# Mutating a nanobody against a DnaB-like domain

The target is a protein from Candidatus Portnoybacteria that contains a DNA helicase DnaB-like N-terminal domain. The site is mostly helical, with some loops, and the binder is a 125-residue nanobody.

Target sequence: MKKGKREGEEIKTIDFIRKIPPQAVEAEIVLLQTIFFDNQVASEARDIISDSGEEFYRHAHEIIYRAMISILKRGGTIDLITLIDELRRQDKLDTVGGTYYLDQLFLKEAPTMKTAEYCPANAEHYAHIIVQKYLLRKIISIGWEVIERANNEDEMRVIISKMRKIKTMIDELIVEVKRRA

Starting nanobody: QVQLVESGGGVVQTGDSLMLSCTVSGHTLSVLDSGWFRQTPRKQREFVAAIQAFNGATIYGNSVKGRFTVSRDNAKNMVYLRMNSLKPEDTAVYFCAVSRNWGIESPGAGDYHYWGQGTQVTVSS

Modelled complex:
Amino acid sequence: MKKGKREGEEIKTIDFIRKIPPQAVEAEIVLLQTIFFDNQVASEARDIISDSGEEFYRHAHEIIYRAMISILKRGGTIDLITLIDELRRQDKLDTVGGTYYLDQLFLKEAPTMKTAEYCPANAEHYAHIIVQKYLLRKIISIGWEVIERANNEDEMRVIISKMRKIKTMIDELIVEVKRRA
Amino acid sequence: QVQLVESGGGVVQTGDSLMLSCTVSGHTLSVLDSGWFRQTPRKQREFVAAIQAFNGATIYGNSVKGRFTVSRDNAKNMVYLRMNSLKPEDTAVYFCAVSRNWGIESPGAGDYHYWGQGTQVTVSS
Repeated sequence: MKKGKREGEEIKTIDFIRKIPPQAVEAEIVLLQTIFFDNQVASEARDIISDSGEEFYRHAHEIIYRAMISILKRGGTIDLITLIDELRRQDKLDTVGGTYYLDQLFLKEAPTMKTAEYCPANAEHYAHIIVQKYLLRKIISIGWEVIERANNEDEMRVIISKMRKIKTMIDELIVEVKRRA
Repeated sequence: QVQLVESGGGVVQTGDSLMLSCTVSGHTLSVLDSGWFRQTPRKQREFVAAIQAFNGATIYGNSVKGRFTVSRDNAKNMVYLRMNSLKPEDTAVYFCAVSRNWGIESPGAGDYHYWGQGTQVTVSS
């Protein structure tokens, strides 16, 4: 009977950080779809998500969101033609997956939701979920840096600075959780 | 600001080995997914290799699997690409890239937020 080879090998392979980060990719997709079909939703989303779109997990979604905001800032209307044109102007169309990915998001293969189900009231909930997941990702990343620096006995001032950042993000997360409740 | 600087490119012969380095400044490498891409004059960037944040898991493009090794040194904030058994078709500009997020399973150029200027690798036949 061989017990356990619970030596350092098994312990070392246990990831302290989960492989799948906190994310809400489906909420990102539905929020972008809602803005696409009802451009007025963008103003509500912009109250919650920054214009940079850094809160999005998928970089392609961040780029698409910024392009949508750019179109609206110039007084334009978001549709597939204007969105493709804007992404081309920014030299970002290939980066987001080309017209193929935009078609998957906004046309034929889009998730089946009736136009009435793209209700603007749900857009705020999706935006808050995206921000909540963003804050959790930041807490994990900065928390890891604190652990590493403490373990290597790095400069205390740097460690304290990063811990203060975590505290700020926890305060923001508490607000976000309350708004969803 | 996050800045990436590649080095170690050059001209080598078919069958040679070469190691590229990428110095990352402005952020902590251990919490970033990072990797290498390459581009020929025909302009399409091809994924080469990636190393994930935290656990350091590696992913390789099919054309380099078994020949190239990606690694990193978190203490020095550096990413490396060791290229063995080089072929003329490996000739390209090699770019280092990092993402603000982790958990990228099928790396594409659009998944990475910060890029270096690139370093030329030329493999003579």

Every structure and every effect on binding described here is computed, not measured. Residues are numbered sequentially along each chain, without an antibody numbering scheme.

At the start, the nanobody's CDR1 loop lies along the target helix bearing S141, W144, E145 and E148. CDR2 meets target I17 and W144, while CDR3 reaches from target P21 and R137 across to Y57, H59 and E62. Each variant is made from, and compared with, the best design so far, called the working design.

## W102G+G103F+G110A

W102G+G103F+G110A, all in CDR3, likely disfavors complex formation strongly. Binder W102 normally packs against target I17, P21, R137 and I140 and hydrogen-bonds to the R18 backbone, while both glycines only graze the target. The variant cannot be placed reliably. Losing the large indole ring is a plausible cause, though the three effects cannot be separated here.

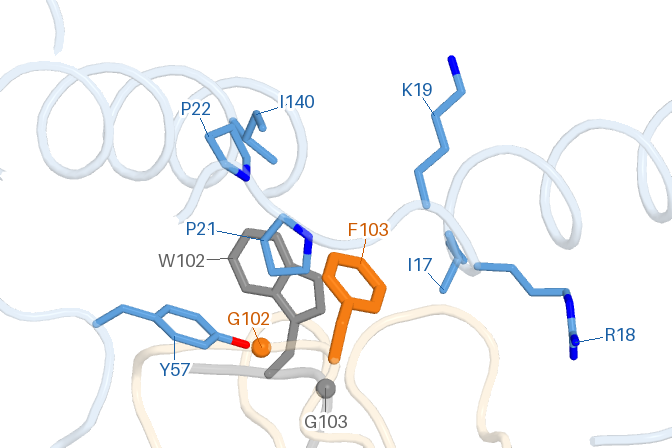
W102G and G103F near target I17, P21, Y57 and I140, with old side chains gray, new ones orange and target residues blue. The close-ups each come from a single predicted structure, whose polar contacts are dashed; the discussion ignores those that don't recur across predictions.

## F54V

The F54V variant is predicted to leave the nanobody about as able to bind as before. In CDR2, phenylalanine rests against target I17 and W144; valine keeps both and also reaches K19. An aromatic ring seems dispensable here, but with no clear gain, F54 stays.

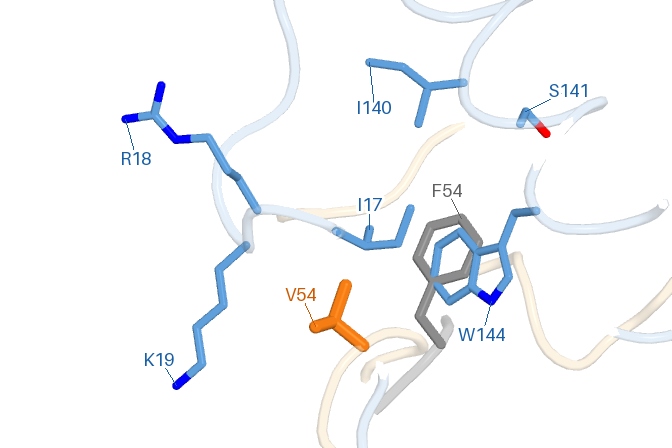
F54V among target I17, K19, I140 and W144.

## W102F

Incorporating W102F is expected to reduce affinity. Phenylalanine keeps the packing against target P21, R137 and I140 and the main-chain hydrogen bond to Y57, and binder F54 picks up target I140. However, position 102 loses target I17 and the bond to the R18 backbone. The smaller ring, which lacks tryptophan's NH donor, appears to be only a partial substitute.

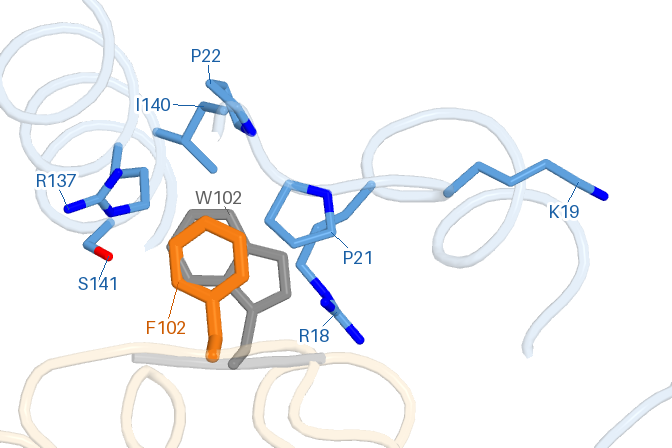
W102F beside target R18, P21, R137 and I140.

## N101Y

Should N101Y be made, recognition of the target is predicted to deteriorate sharply. This CDR3 asparagine packs against target Y57 and hydrogen-bonds to both its backbone and target R137. With tyrosine, no dependable binding arrangement emerges, perhaps because a bulky ring cannot reproduce the compact amide's geometry.

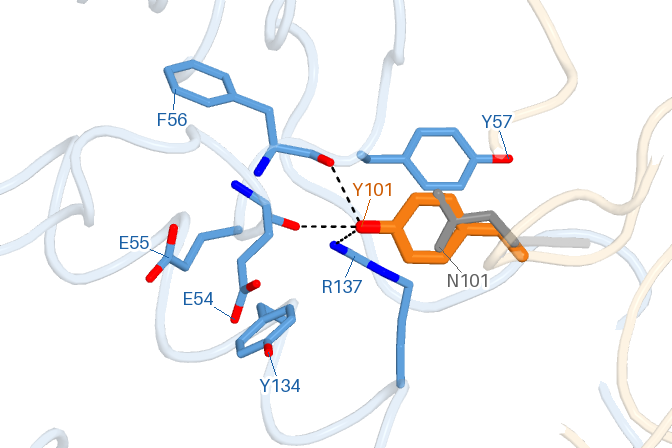
N101Y near target F56, Y57 and R137.

## F54K+R100S+Y112R

With F54K+R100S+Y112R, predicted affinity is far down. Lysine puts a charge beside hydrophobic target I17 and W144, serine cannot keep the salt bridge from CDR3's R100 to target E62, and arginine replaces a CDR3 tyrosine that only brushes target H59. Any of these could be why the complex cannot be modelled with confidence.

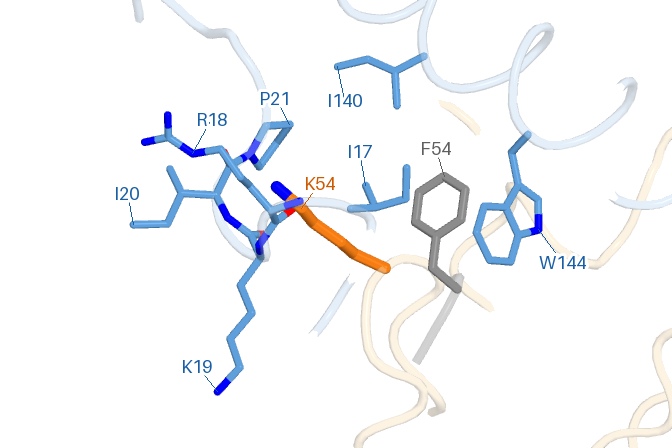
F54K near target I17, I140 and W144, with the variant laid onto the earlier design's pose.

## G103F

G103F alone likely disfavors complex formation. The glycine skims target K19, P21 and Y57, whereas phenylalanine packs against I17, and binder N74 gains a hydrogen bond to target E148. Meanwhile, binder N101 loses its bond to target R137, and binder W102 its backbone bond to target Y57. The added bulk seems to unsettle its neighbours.

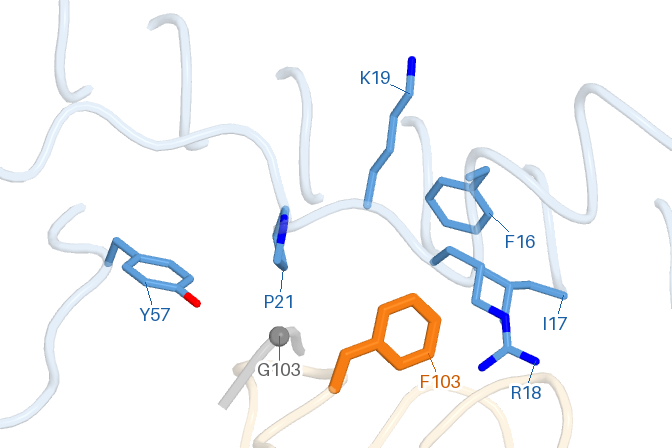
G103F beside target I17, K19, P21 and Y57.

## S30P+N55R+W102L

The S30P+N55R+W102L variant is expected to be much less able to bind. Proline removes the CDR1 hydroxyl available to bond with target E148, arginine enlarges a CDR2 residue that scarcely meets target D15, and leucine replaces the well-packed indole. No reliable pose results. Given W102F, the tryptophan is a reasonable suspect, but the others may contribute.

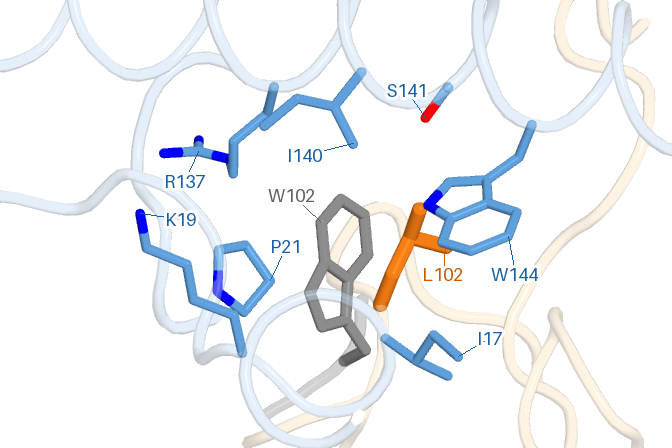
W102L among target I17, P21, R137 and I140.

## Y112N

Incorporating Y112N is predicted to reduce affinity severely. The tyrosine makes only glancing contact with target H59, yet without it the nanobody has no convincing placement. The contacts do not explain this; one possibility is that the ring supports the shape of CDR3.

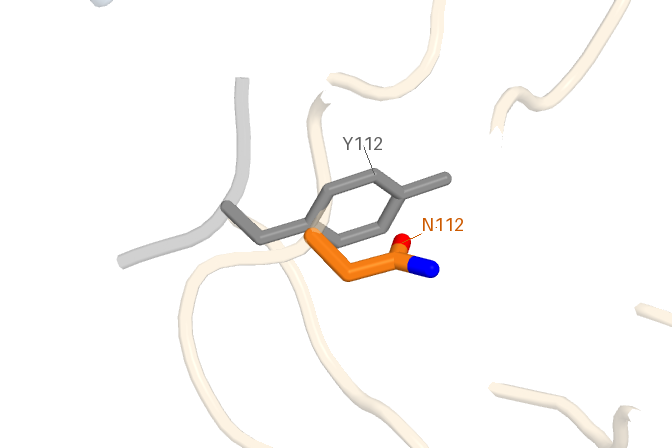
Y112N, with no target residue close enough to be drawn.

## T28S+F54L+R100K

Should T28S+F54L+R100K be made, modelled recognition deteriorates. In CDR1, position 28 trades packing against target E145 for a hydrogen bond to E148, and binder V31 also loses target E145. Leucine still meets target I17 and W144, and lysine retains the salt bridge to target E62. Thinner packing along the helix may matter, although no mutation is isolated.

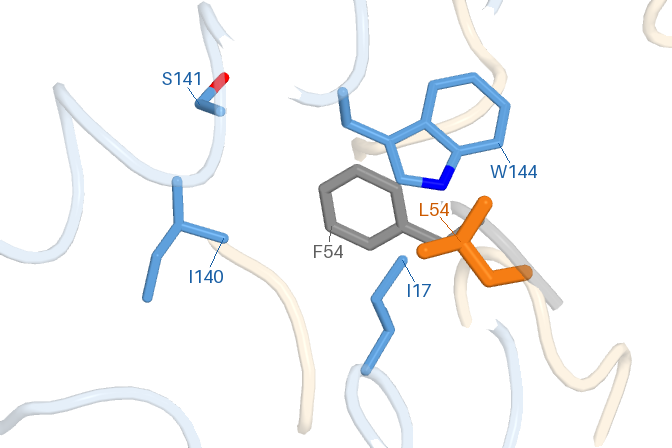
F54L between target I17, I140, S141 and W144.

## G110D

For G110D, predicted affinity is down. Glycine lies lightly against target H59, A60 and T95, and aspartate makes no firm contact in its place, although binder W102 gains target P22. The contacts offer no clear cause, but an unpaired charge or reduced backbone freedom could be costly.

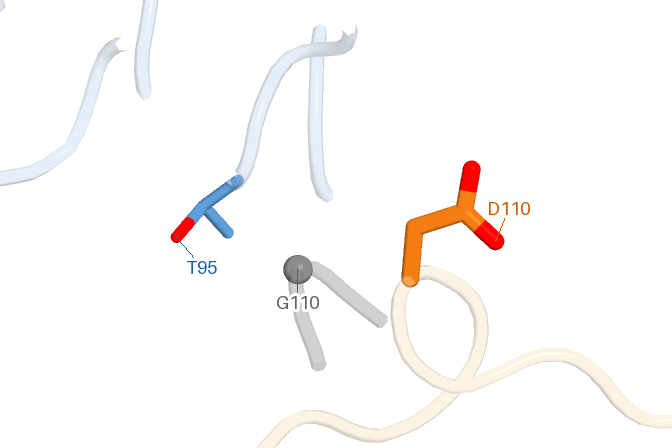
G110D next to target T95.

## D111E

D111E likely favors complex formation. The CDR3 aspartate only grazes target H59, whereas glutamate packs against target R58, forms a salt bridge with it and hydrogen-bonds to the H59 backbone. Binder I104 also settles against target Y57, and the binder's G110 backbone bonds to target H59. One extra methylene apparently brings the same charge within reach of a partner. D111E joins the working design.

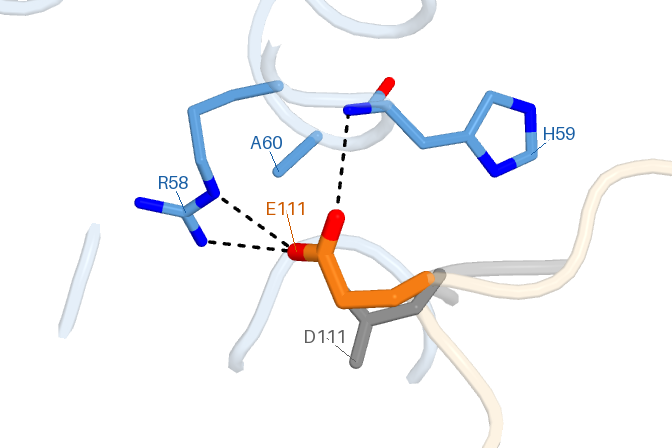
D111E beside target R58, H59 and A60.

## R100Y

The R100Y variant is predicted to leave the nanobody far less able to bind. Arginine forms a salt bridge with target E62, which neutral tyrosine cannot replace, and no trustworthy pose remains. Lysine kept that bridge earlier, so this acidic patch seems to call for a positive charge.

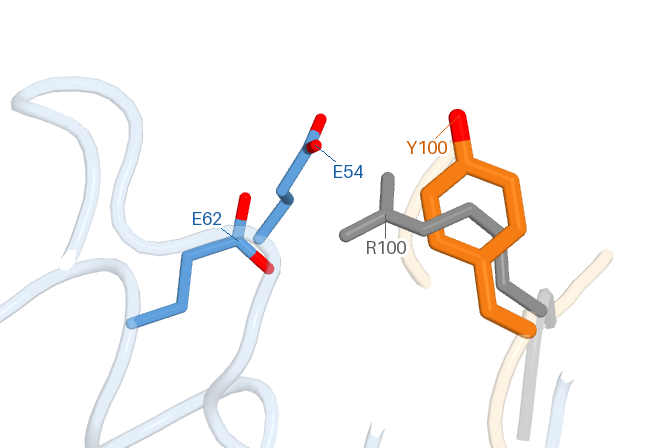
R100Y near target E54 and E62.

## V31I

Incorporating V31I is expected to lower affinity. The CDR1 valine sits against target S141 and W144. Isoleucine keeps these and adds E145, but over in CDR3, binder I104 loses target Y57. The larger side chain may shift how the nanobody sits, so extra local contact need not help overall.

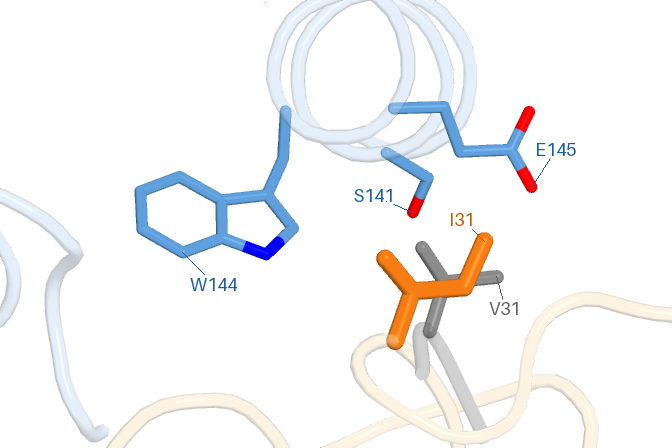
V31I against target S141, W144 and E145.

## D33E

Should D33E be made, recognition is predicted to improve. Neither acid at this CDR1 position holds a steady target contact in this comparison, so the contacts leave the gain unexplained. D33E is carried forward alongside D111E.

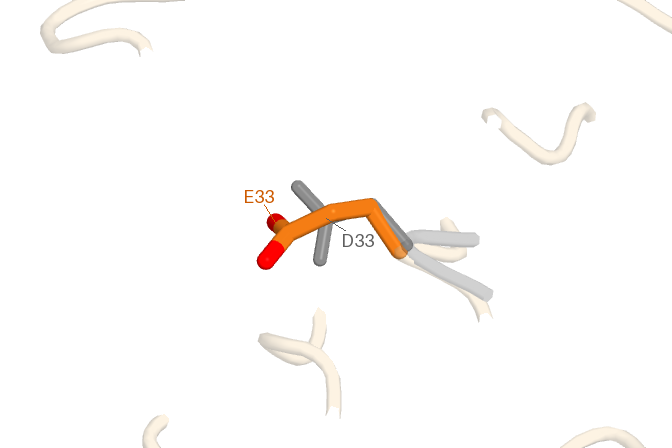
D33E, with no target residue near enough to show.

## T28S+S30R+H113A

With T28S+S30R+H113A, computed affinity is sharply down. Position 28 gives up its hydrogen bond and packing with target E145, arginine turns the bond to target E148 into a salt bridge, and alanine in CDR3 still touches target H59.

Elsewhere, binder Q44 bonds to target D94 and binder N101 packs against target R137. However, binder V31, I104 and E111 lose their contacts with target S141, Y57 and the H59 backbone, respectively. These scattered losses appear to outweigh the new charge pair.

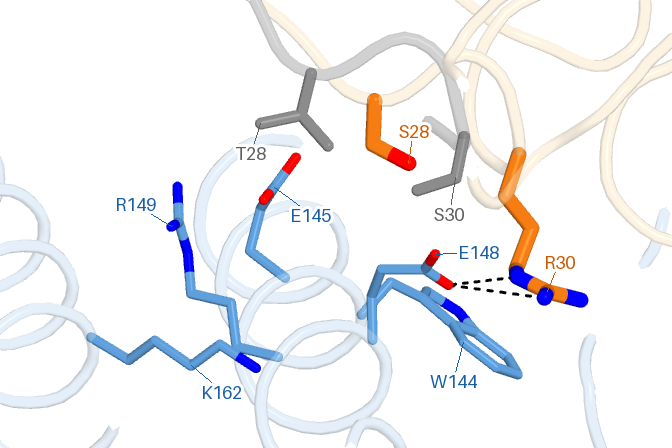
T28S and S30R near target W144, E145, E148 and R149.

## E105F+S106L+G108L

E105F+S106L+G108L likely favors complex formation. None of these CDR3 positions touches the target steadily, before or after. Binder W102 and E111 even lose their bonds to the backbones of target R18 and H59, and binder I104 leaves target Y57. The contacts do not account for the gain, though the hydrophobic side chains might stabilize the loop. All three enter the working design.

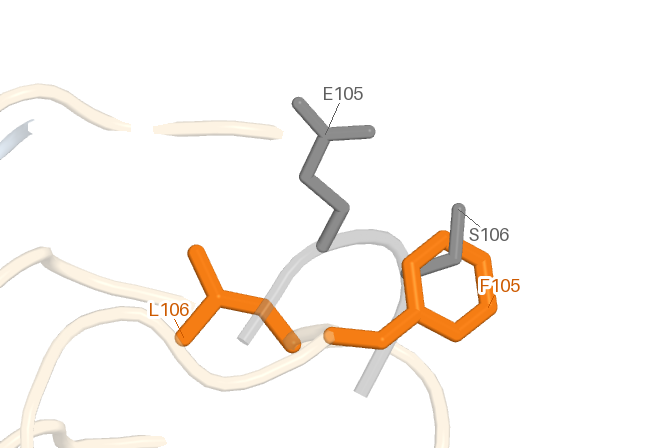
E105F and S106L, with no target residue within drawing range.

## N101E

The N101E variant is expected to bind about as well as the working design. Glutamate keeps the packing against target Y57 and exchanges asparagine's hydrogen bonds for packing and a salt bridge with target R137. Binder V31 and W102 also gain target E145 and I17, respectively. It looks like an even trade between polar interactions, and N101 stays.

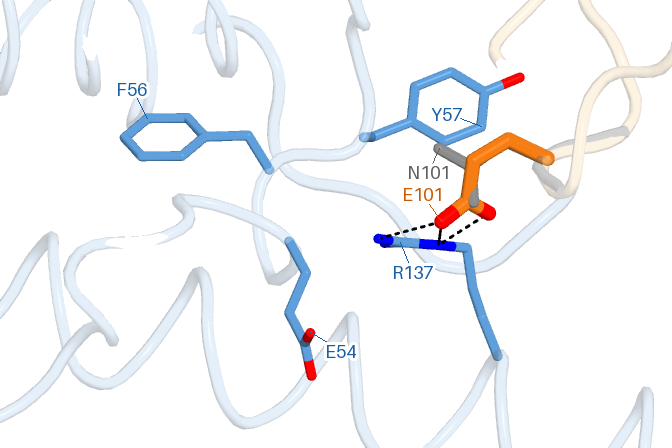
N101E beside target E54, F56, Y57 and R137.

## V31T+W102V+Y112I

Incorporating V31T+W102V+Y112I is predicted to cut affinity greatly. Threonine brings a hydroxyl to the contact with target S141 and W144, valine is much smaller than the tryptophan spanning target R18, P21, R137 and I140, and binder Y112 loses its ring. The variant has no reliable placement. Both aromatic positions were sensitive to single mutations, so either could be responsible.

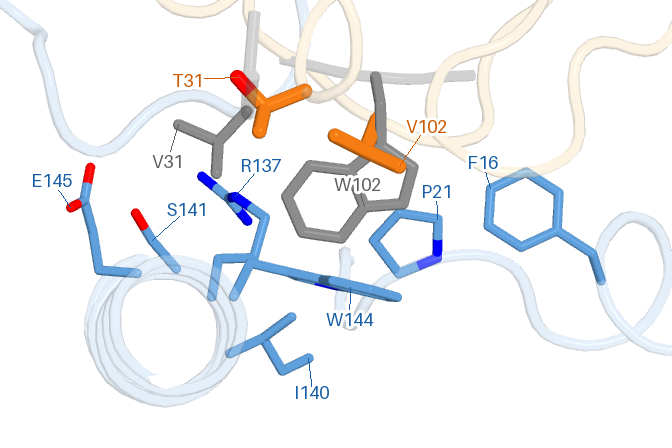
W102V and V31T near target P21, R137, I140, S141 and W144.

## The final design

The best design overall is D33E+E105F+S106L+G108L+D111E, predicted to bind far better than the start. In its confidently modelled interface, binder E33 forms a salt bridge with target R18, a contact not evident when D33E was introduced. Binder Q52 packs against the same arginine.

Final nanobody: QVQLVESGGGVVQTGDSLMLSCTVSGHTLSVLESGWFRQTPRKQREFVAAIQAFNGATIYGNSVKGRFTVSRDNAKNMVYLRMNSLKPEDTAVYFCAVSRNWGIFLPLAGEYHYWGQGTQVTVSS

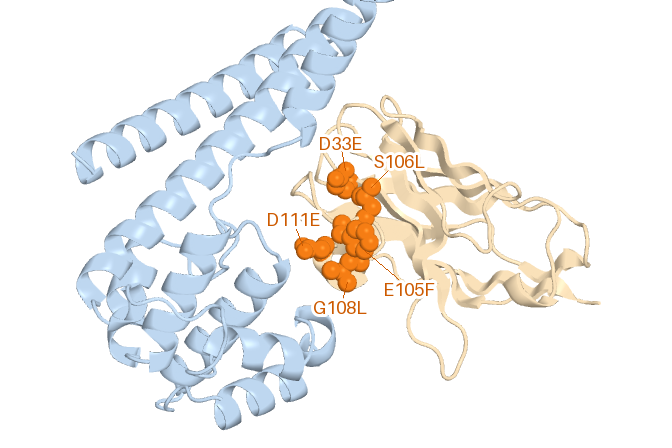
The final complex, with the target pale blue, the binder pale orange and side chains that differ from the start as orange spheres.

## What this target wants from a binder

The predictions favor an interface centred on CDR3. Binder position 102 does best with tryptophan against target P21, R137 and I140. Position 101 suits a polar partner for target R137, either asparagine or glutamate. Around them, the preferred charges are complementary: arginine at 100 for target E62, and the longer acid, glutamate, at 111 for target R58 and at 33, possibly for target R18.

Along the target helix, the predictions favor keeping binder T28, S30 and V31, with a hydrophobic residue such as phenylalanine or valine at 54 against target W144. They also favor keeping binder Y112 and adding F105, L106 and L108 as a group, despite little or no direct contact.

They disfavor shrinking binder W102, placing tyrosine at 100 or 101, adding bulk at 31 or 103, and putting aspartate at 110.